# Reading a nanobody interface with an Arthrobacter Aha1-like protein

The starting design is a 121-residue nanobody that sits side-on against its target, using its framework as well as its CDR loops. The target is an Arthrobacter protein containing an Activator of Hsp90 ATPase homologue 1/2-like C-terminal domain.

Target sequence: MDTSLFSHAPREPEPAKNAEPVHCRVTVARDSREAFEGFTDLIHLWWPVESHSVAGEGSHVEFEDKVITETSIQDEVLVWGEILDWVPDSHLRLTWHPGTSPAASGELRIDFAEAAPGSTEIHLAHSGWENMPDGQQQRAAYAAGWPEVLARYVRFMGGPA

Starting nanobody: QVQLQESGGGVVGPGGSLRLACAFSGRINDNWLIAWFRQTPGEERDFVAAIRWPEGTLSYGDFVEGRFTITRDNAKNTVNLQMNFLKPEDTADYYCAAFEKKRGRWSLNYWGQGTQVTVSS

Modelled complex:
């Protein structure tokens, strides 16, 4: 089954009817500082670029101070989103448009909340579907894909406590 | 840029051990990270372990369960992966990769060619 977040064909431009954010929650046996660092500074070590990227095999993903980007094996830089809020160890918020136009982007919010000492719950919320021409198709794809992407993050962090 | 060469793969029985080496040439400083990954055909590449300068090891994937240890050997210019208590599911091509942080961006410098690890009875 193709679960790539970025493999959407253009669709008829009707607004999506389901505007509810896509939510995904995972827990790691790390404090919020480590969980945040693993999600951000170390994203290039766990993001599954072979199946969830614009540039495909060999690319890598990284946060910069204002954007998240993918860099291809030909050194082409592809912007996936722009940082709106960056609160270390707590949350980040960004626009989200991998493989599409920034003008029609969604919004991604990731919260890091200590669930217990040495344990952090990560809550991803992806919104903005109402105002996209293919929002319902994109929402469905991300609802299926985010759990797979975050499972890679959990594997990287060493699993739940 | 840093150049990488893997070695140490081979065939071993369940419960056995192997030591992989990623030999590097070039200068390593605070802006570098060398990582081991593994991949079986048709599947996503899995992170195994990494080491960054000057800090020590990074988190291991949950499949590792304390069985693998990454270390530096400065005398030999290698980053080594000691793999103990090997299981058939550890069978894969193992790759090292080097990343350098330039102007706030990680840049993939080099993937190695890989070294095959086969765990069979």

All structures and outcomes here are model predictions, and none has been checked at the bench. Numbering is sequential along each chain, not by an antibody scheme.

The binder's Leu33, Phe37, Phe47 and Phe99 gather around target Leu45, with binder Leu58 against target Leu42 and binder Trp106 against target His44. Salt bridges surround this patch: binder Arg52, Lys101 and Arg105 pair with target Glu37, Asp41 and Glu64 respectively, while framework Asp46 pairs with target Arg152 and Arg155.

Every substitution is in the binder and is made on the parent sequence, meaning the best design at that point.

## Trial 1: Ala35Val + Trp106Gly

When Ala35Val + Trp106Gly is introduced, predicted binding declines sharply. In the parent, Ala35 in CDR1 grazes target Leu45, while Trp106 in CDR3 rests on target His44 and hydrogen-bonds to target Asp41 and Glu62. The variant has no reliable pose. Losing the large indole ring is a plausible cause, though valine may contribute.

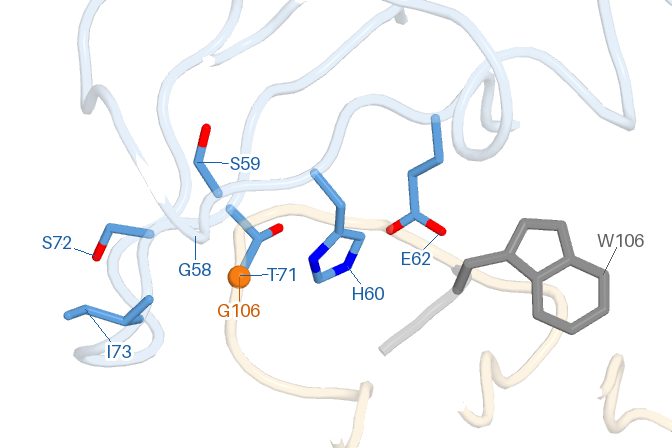
Trp106Gly overlaid on the earlier pose, with the old side chain gray, the new residue orange and target residues, including His60 and Glu62, blue. Here and below, any dashes link polar atoms that lie close in one sampled model; the text goes by what most predictions agree on, which may be fewer bonds.

## Trial 2: Thr57Val + Leu108Ser

Relative to the parent sequence, Thr57Val + Leu108Ser is predicted to strongly favor complex formation, and both substitutions are carried forward. Position 57 in CDR2 has no consistent target contact either way. In CDR3, Leu108 brushes target Gly58 and His60, and serine gives up even that. The contacts do not explain the gain.

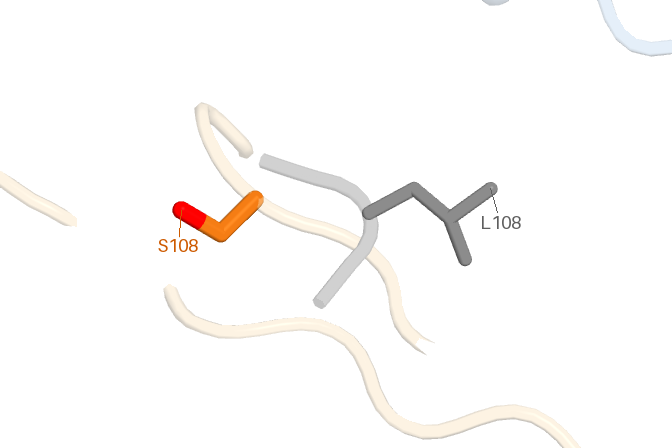
Leu108Ser, with the old binder overlaid on the new pose and no target residue near enough to draw.

## Trial 3: Lys101Arg + Asn109Ser

The Lys101Arg + Asn109Ser variant probably binds worse, according to the model. Arginine preserves the CDR3 salt bridge to target Asp41, which binder Arg52 now joins. Serine loses the light contact with target His60, and binder Trp106 stops resting on target Asp41. These small losses may outweigh the added bridge.

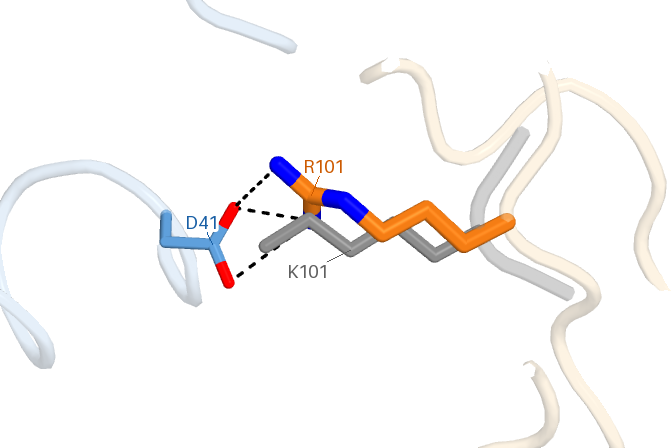
Lys101Arg beside target Asp41.

## Trial 4: Lys101Leu + Arg105Leu

Given Lys101Leu + Arg105Leu, the variant is expected to fall far short of the parent sequence. The salt bridges to target Asp41 and Glu64 disappear and the nanobody docks differently, with Leu101 grazing target Ser51 and His52 and Leu105 against target Thr100. Positive charge on CDR3 likely helps position it over this acidic surface.

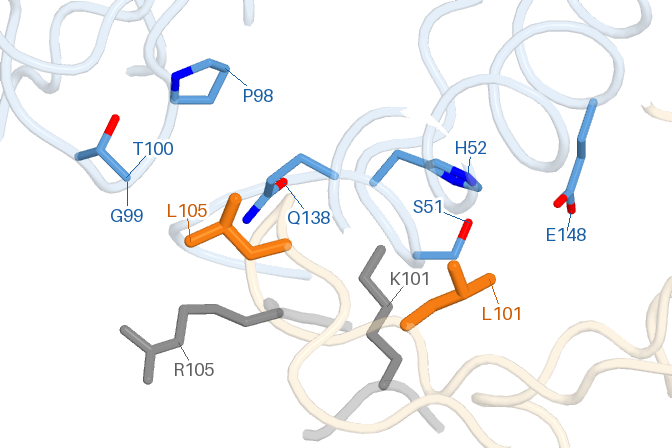
Lys101Leu + Arg105Leu, with the old binder overlaid on the new pose near target Ser51, His52 and Thr100.

## Trial 5: Ala35Val + Ser107Gly

With Ala35Val + Ser107Gly in place, modelled binding declines. Valine makes fuller contact with target Leu45 than alanine does. Ser107 only brushes target Glu62, and glycine brushes both that residue and target His60. These contacts show no obvious penalty, so a looser CDR3 or crowding around the valine are only guesses.

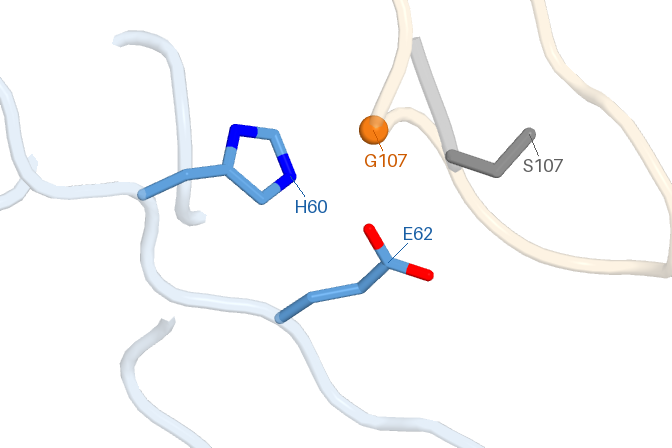
Ser107Gly beside target His60 and Glu62.

## Trial 6: Arg103Gly + Asn109Gln

Compared with the parent sequence, Arg103Gly + Asn109Gln seems to disfavor complex formation in the model. Position 103 has no lasting target contact before or after, and glutamine at 109 skims target His60 just as asparagine does. The cause is not visible in the contacts, though CDR3 does lose a positive charge.

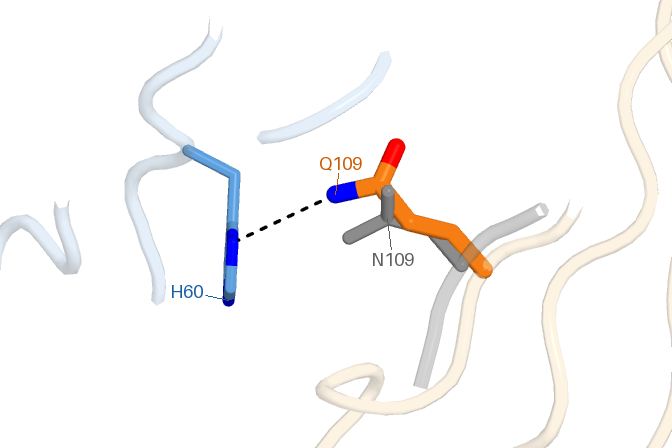
Asn109Gln beside target His60.

## Trial 7: Lys101Arg + Asn109Arg

The Lys101Arg + Asn109Arg variant is predicted to bind better and becomes the parent sequence. Arg101 keeps the bridge to target Asp41. Where asparagine only skims target His60, Arg109 lies against it and hydrogen-bonds to the backbone of target Thr71 and Ser72.

This variant differs from that of trial 3 only at position 109, so its advantage there belongs to arginine over serine. The longer side chain presumably reaches backbone carbonyls that a short one cannot.

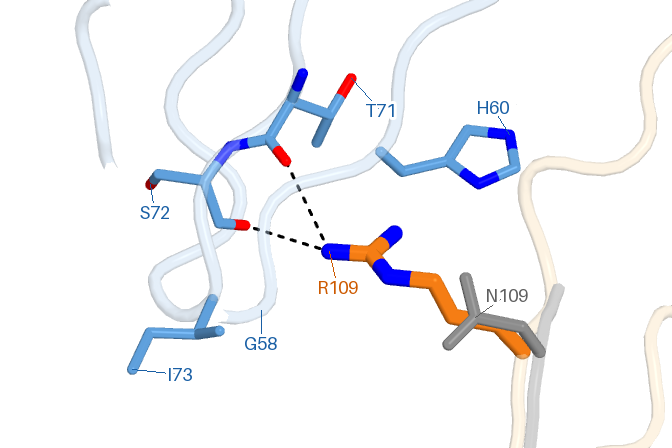
Asn109Arg with target His60, Thr71 and Ser72.

## Trial 8: Leu33Ile + Arg109Lys

With Leu33Ile + Arg109Lys, binding is expected to fall far below that of the parent sequence. Lysine trades arginine's contacts for hydrogen bonds to the backbone of target Gly58 and Ser59. Ile33 still meets target Leu45, but binder Phe47 no longer does, and binder Asp46 loses target Arg152. New contacts elsewhere do not appear to compensate. Even conservative substitutions can apparently shift how the framework sits.

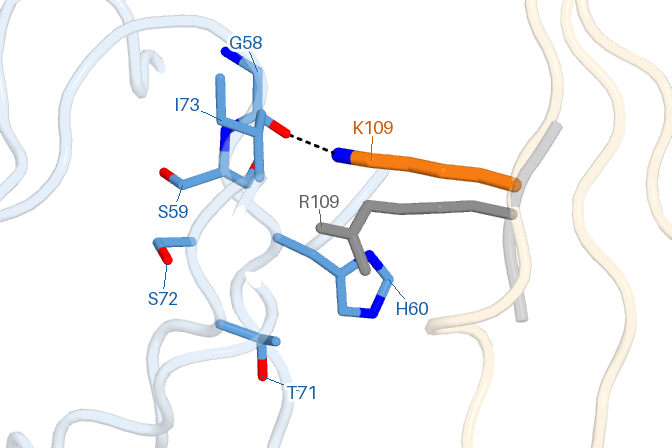
Arg109Lys with target Gly58, Ser59, His60, Thr71 and Ser72.

## Trial 9: Arg101Tyr + Ser107Glu

When Arg101Tyr + Ser107Glu enters the parent sequence, computed binding drops steeply. Arg101 normally pairs with target Asp41, and the Ser107 backbone hydrogen-bonds to target Glu62. The variant cannot be placed with confidence. Removing a positive charge while adding a negative one probably suits this acidic patch poorly.

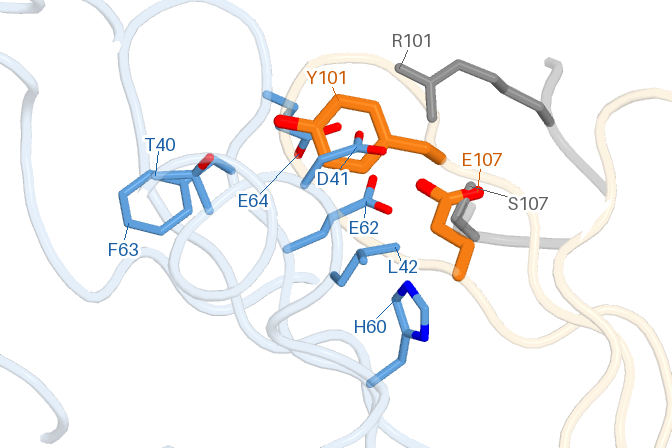
Arg101Tyr + Ser107Glu overlaid on the earlier pose, near target Asp41, Glu62 and Glu64.

## Trial 10: Arg52Tyr + Trp106Glu

Relative to the parent sequence, Arg52Tyr + Trp106Glu is predicted to strongly disfavor the complex. No dependable pose emerges. Tyrosine cannot reproduce the CDR2 salt bridge to target Glu37. Glutamate would replace the ring lying on target Asp41 and His44 with a carboxylate close to other acids. Either change could be costly.

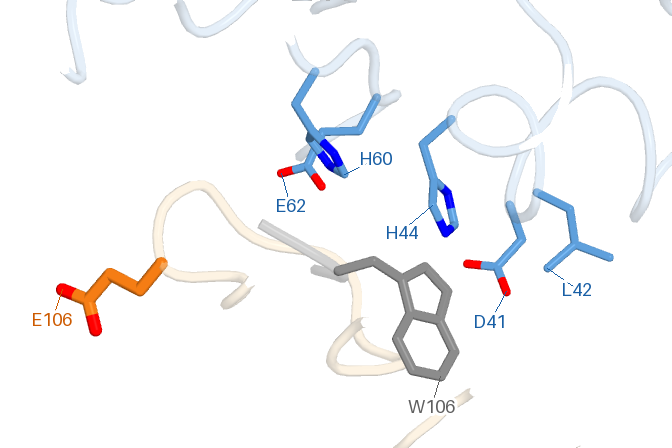
Trp106Glu overlaid on the earlier pose, near target Asp41, His44 and Glu62.

## Trial 11: Ser59Trp + Trp106Leu

The Ser59Trp + Trp106Leu variant probably binds far worse, going by the prediction. In CDR2, Ser59 hydrogen-bonds to target Arg30 and the backbone of target Phe156, whereas tryptophan simply leans on target Arg30 and Leu42. Leu106 contacts target His44 and Glu62 but lacks the hydrogen bonds that Trp106 makes. Framework contacts with target Leu45, Arg152 and Arg155 also go. Hydrophobic contact alone seems a poor replacement at one or both positions.

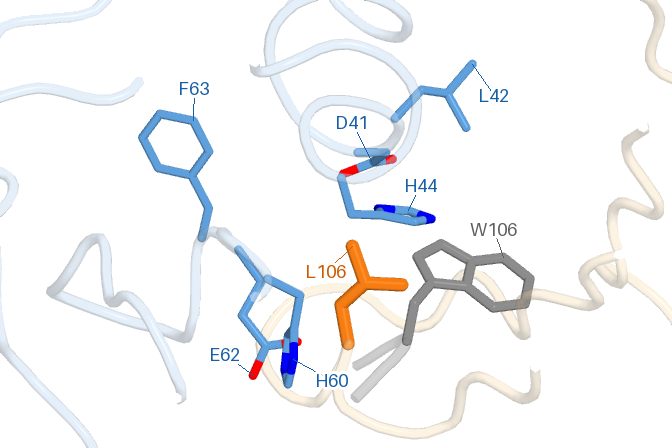
Trp106Leu with target Asp41, His44, His60 and Glu62.

## Trial 12: Ile34Ser + Gly104Asp

Given Ile34Ser + Gly104Asp, the variant is expected to surpass the parent sequence, and both substitutions are kept. Position 34 in CDR1 has no consistent target contact either way. Asp104 in CDR3, unlike glycine, just grazes target Glu62, and binder Arg101 gains a salt bridge to that same glutamate. The benefit may be indirect, through loop shape, and neither substitution can be credited alone.

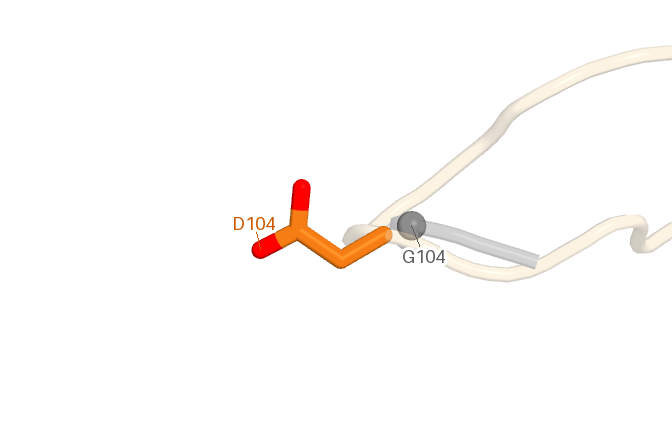
Gly104Asp, with no target residue near enough to draw.

## Trial 13: Asp104Leu + Arg109Asp

Once Asp104Leu + Arg109Asp is introduced, predicted binding declines sharply. Leu104 brushes target Phe63 instead of target Glu62. Asp109 keeps contact with target His60 and even hydrogen-bonds to it. However, binder Arg101 loses target Glu62 and binder Asp46 loses target Arg152, although binder Arg52 picks up target Glu37. Reversing a charge near the target's acids may cost more than the new bonds return.

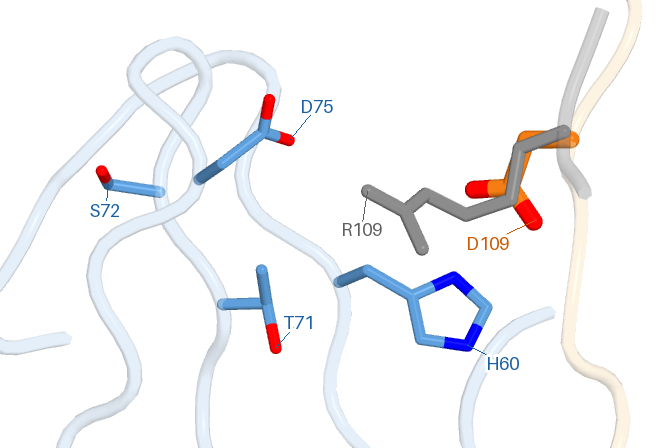
Arg109Asp with target His60, Thr71, Ser72 and Asp75.

## Trial 14: Ala50Met + Arg105Gly

Against the parent sequence, Ala50Met + Arg105Gly seems to heavily disfavor the modelled complex. Ala50 in CDR2 lightly touches target Leu45, and Arg105 bridges to target Glu64. The variant has no trustworthy pose. Methionine may crowd the hydrophobic center, while glycine cannot form the bridge.

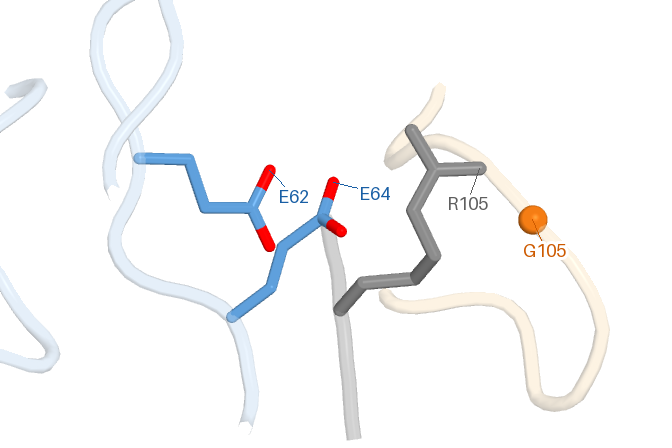
Arg105Gly overlaid on the earlier pose, near target Glu62 and Glu64.

## Trial 15: Leu33Ile + Ser59Phe

The Leu33Ile + Ser59Phe variant is predicted to bind much worse. Phe59 lies against target Arg30, Leu42, Phe156 and Met157 but loses serine's hydrogen bonds. Ile33 only grazes target Leu45, where leucine sits firmly, and binder Leu58 comes off target Leu42. The ring may make its contacts at its neighbors' expense.

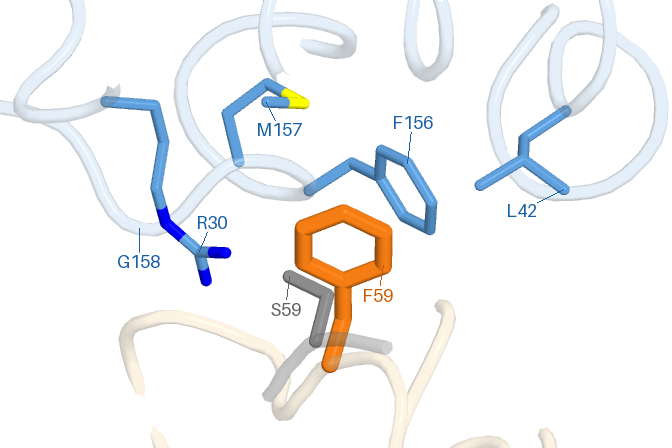
Ser59Phe with target Arg30, Leu42, Phe156 and Met157.

## Trial 16: Leu33Gln + Phe99Gln

Given Leu33Gln + Phe99Gln, the variant is expected to trail the parent sequence by a wide margin. Gln33 stays on target Leu45 and hydrogen-bonds to target His44. Gln99 in CDR3 abandons both residues for a hydrogen bond to target His60. Binder Phe37 also leaves target Leu45, and binder Arg52 and Arg101 lose target Asp41. The new polar contacts apparently cannot replace hydrophobic burial.

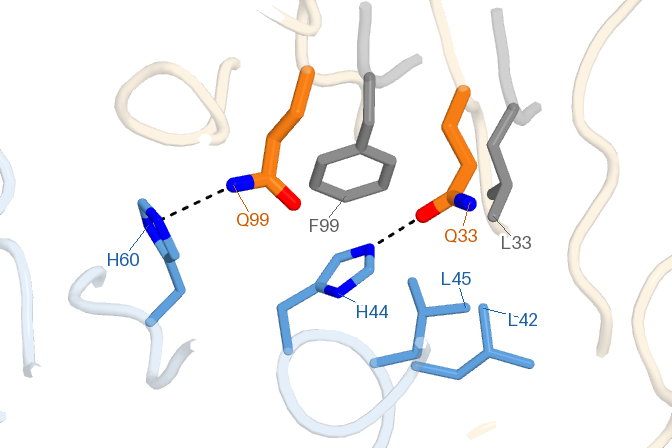
Leu33Gln + Phe99Gln with target Leu42, His44, Leu45 and His60.

## Trial 17: Ser59Asp + Phe99Arg

When Ser59Asp + Phe99Arg is introduced, computed binding falls steeply. The model finds no convincing pose. Arginine would put a charge where Phe99 covers target His44 and Leu45. Aspartate might pair with target Arg30, but unlike serine it cannot donate a hydrogen bond to the backbone of target Phe156. Either could be responsible.

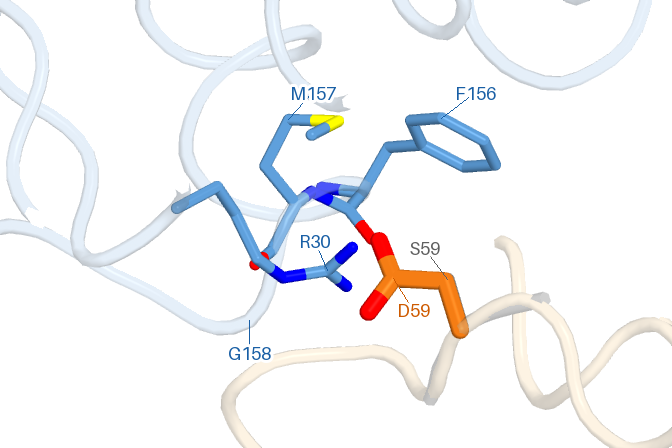
Ser59Asp overlaid on the earlier pose, near target Arg30 and Phe156.

## The resulting design and what the target wants

The best design is the one from trial 12, which is predicted to bind far better than the start. It carries Ile34Ser + Thr57Val + Lys101Arg + Gly104Asp + Leu108Ser + Asn109Arg, and its interface is modelled with confidence.

Final nanobody: QVQLQESGGGVVGPGGSLRLACAFSGRINDNWLSAWFRQTPGEERDFVAAIRWPEGVLSYGDFVEGRFTITRDNAKNTVNLQMNFLKPEDTADYYCAAFERKRDRWSSRYWGQGTQVTVSS

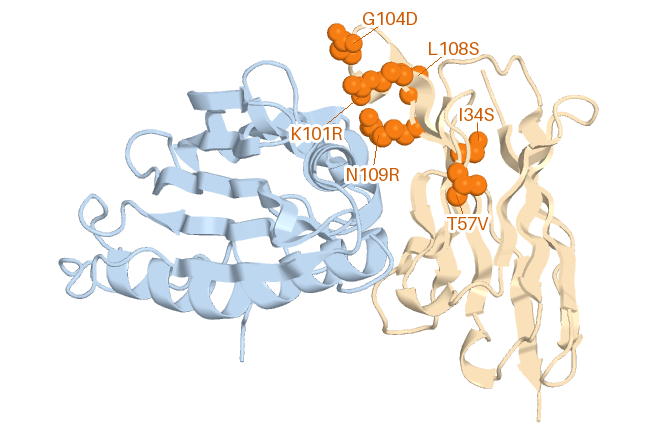
The whole final complex, with the target pale blue, the binder pale orange and the side chains that differ from the start as orange spheres.

The predictions favor a hydrophobic cradle for target Leu45, built from binder Leu33, Phe37, Phe47 and Phe99. Beside it, they favor Trp106, which both covers target His44 and makes hydrogen bonds, and a small hydrogen-bonding serine at binder position 59, facing target Arg30 and Phe156.

Around that center they favor complementary charge: binder Arg52, Arg101 and Arg105 toward target Asp41, Glu62 and Glu64, and framework Asp46 toward target Arg152 and Arg155. At binder position 109, arginine against target His60 is the best-supported choice. Binder Ser34, Val57, Asp104 and Ser108 accompany predicted gains despite little direct contact.

The predictions argue against polar residues in the cradle, bulky rings at binder position 59, replacing Trp106, and removing or reversing the target-facing positive charges of CDR3. Because the substitutions come in pairs, these patterns are firmer than the verdict on any single residue.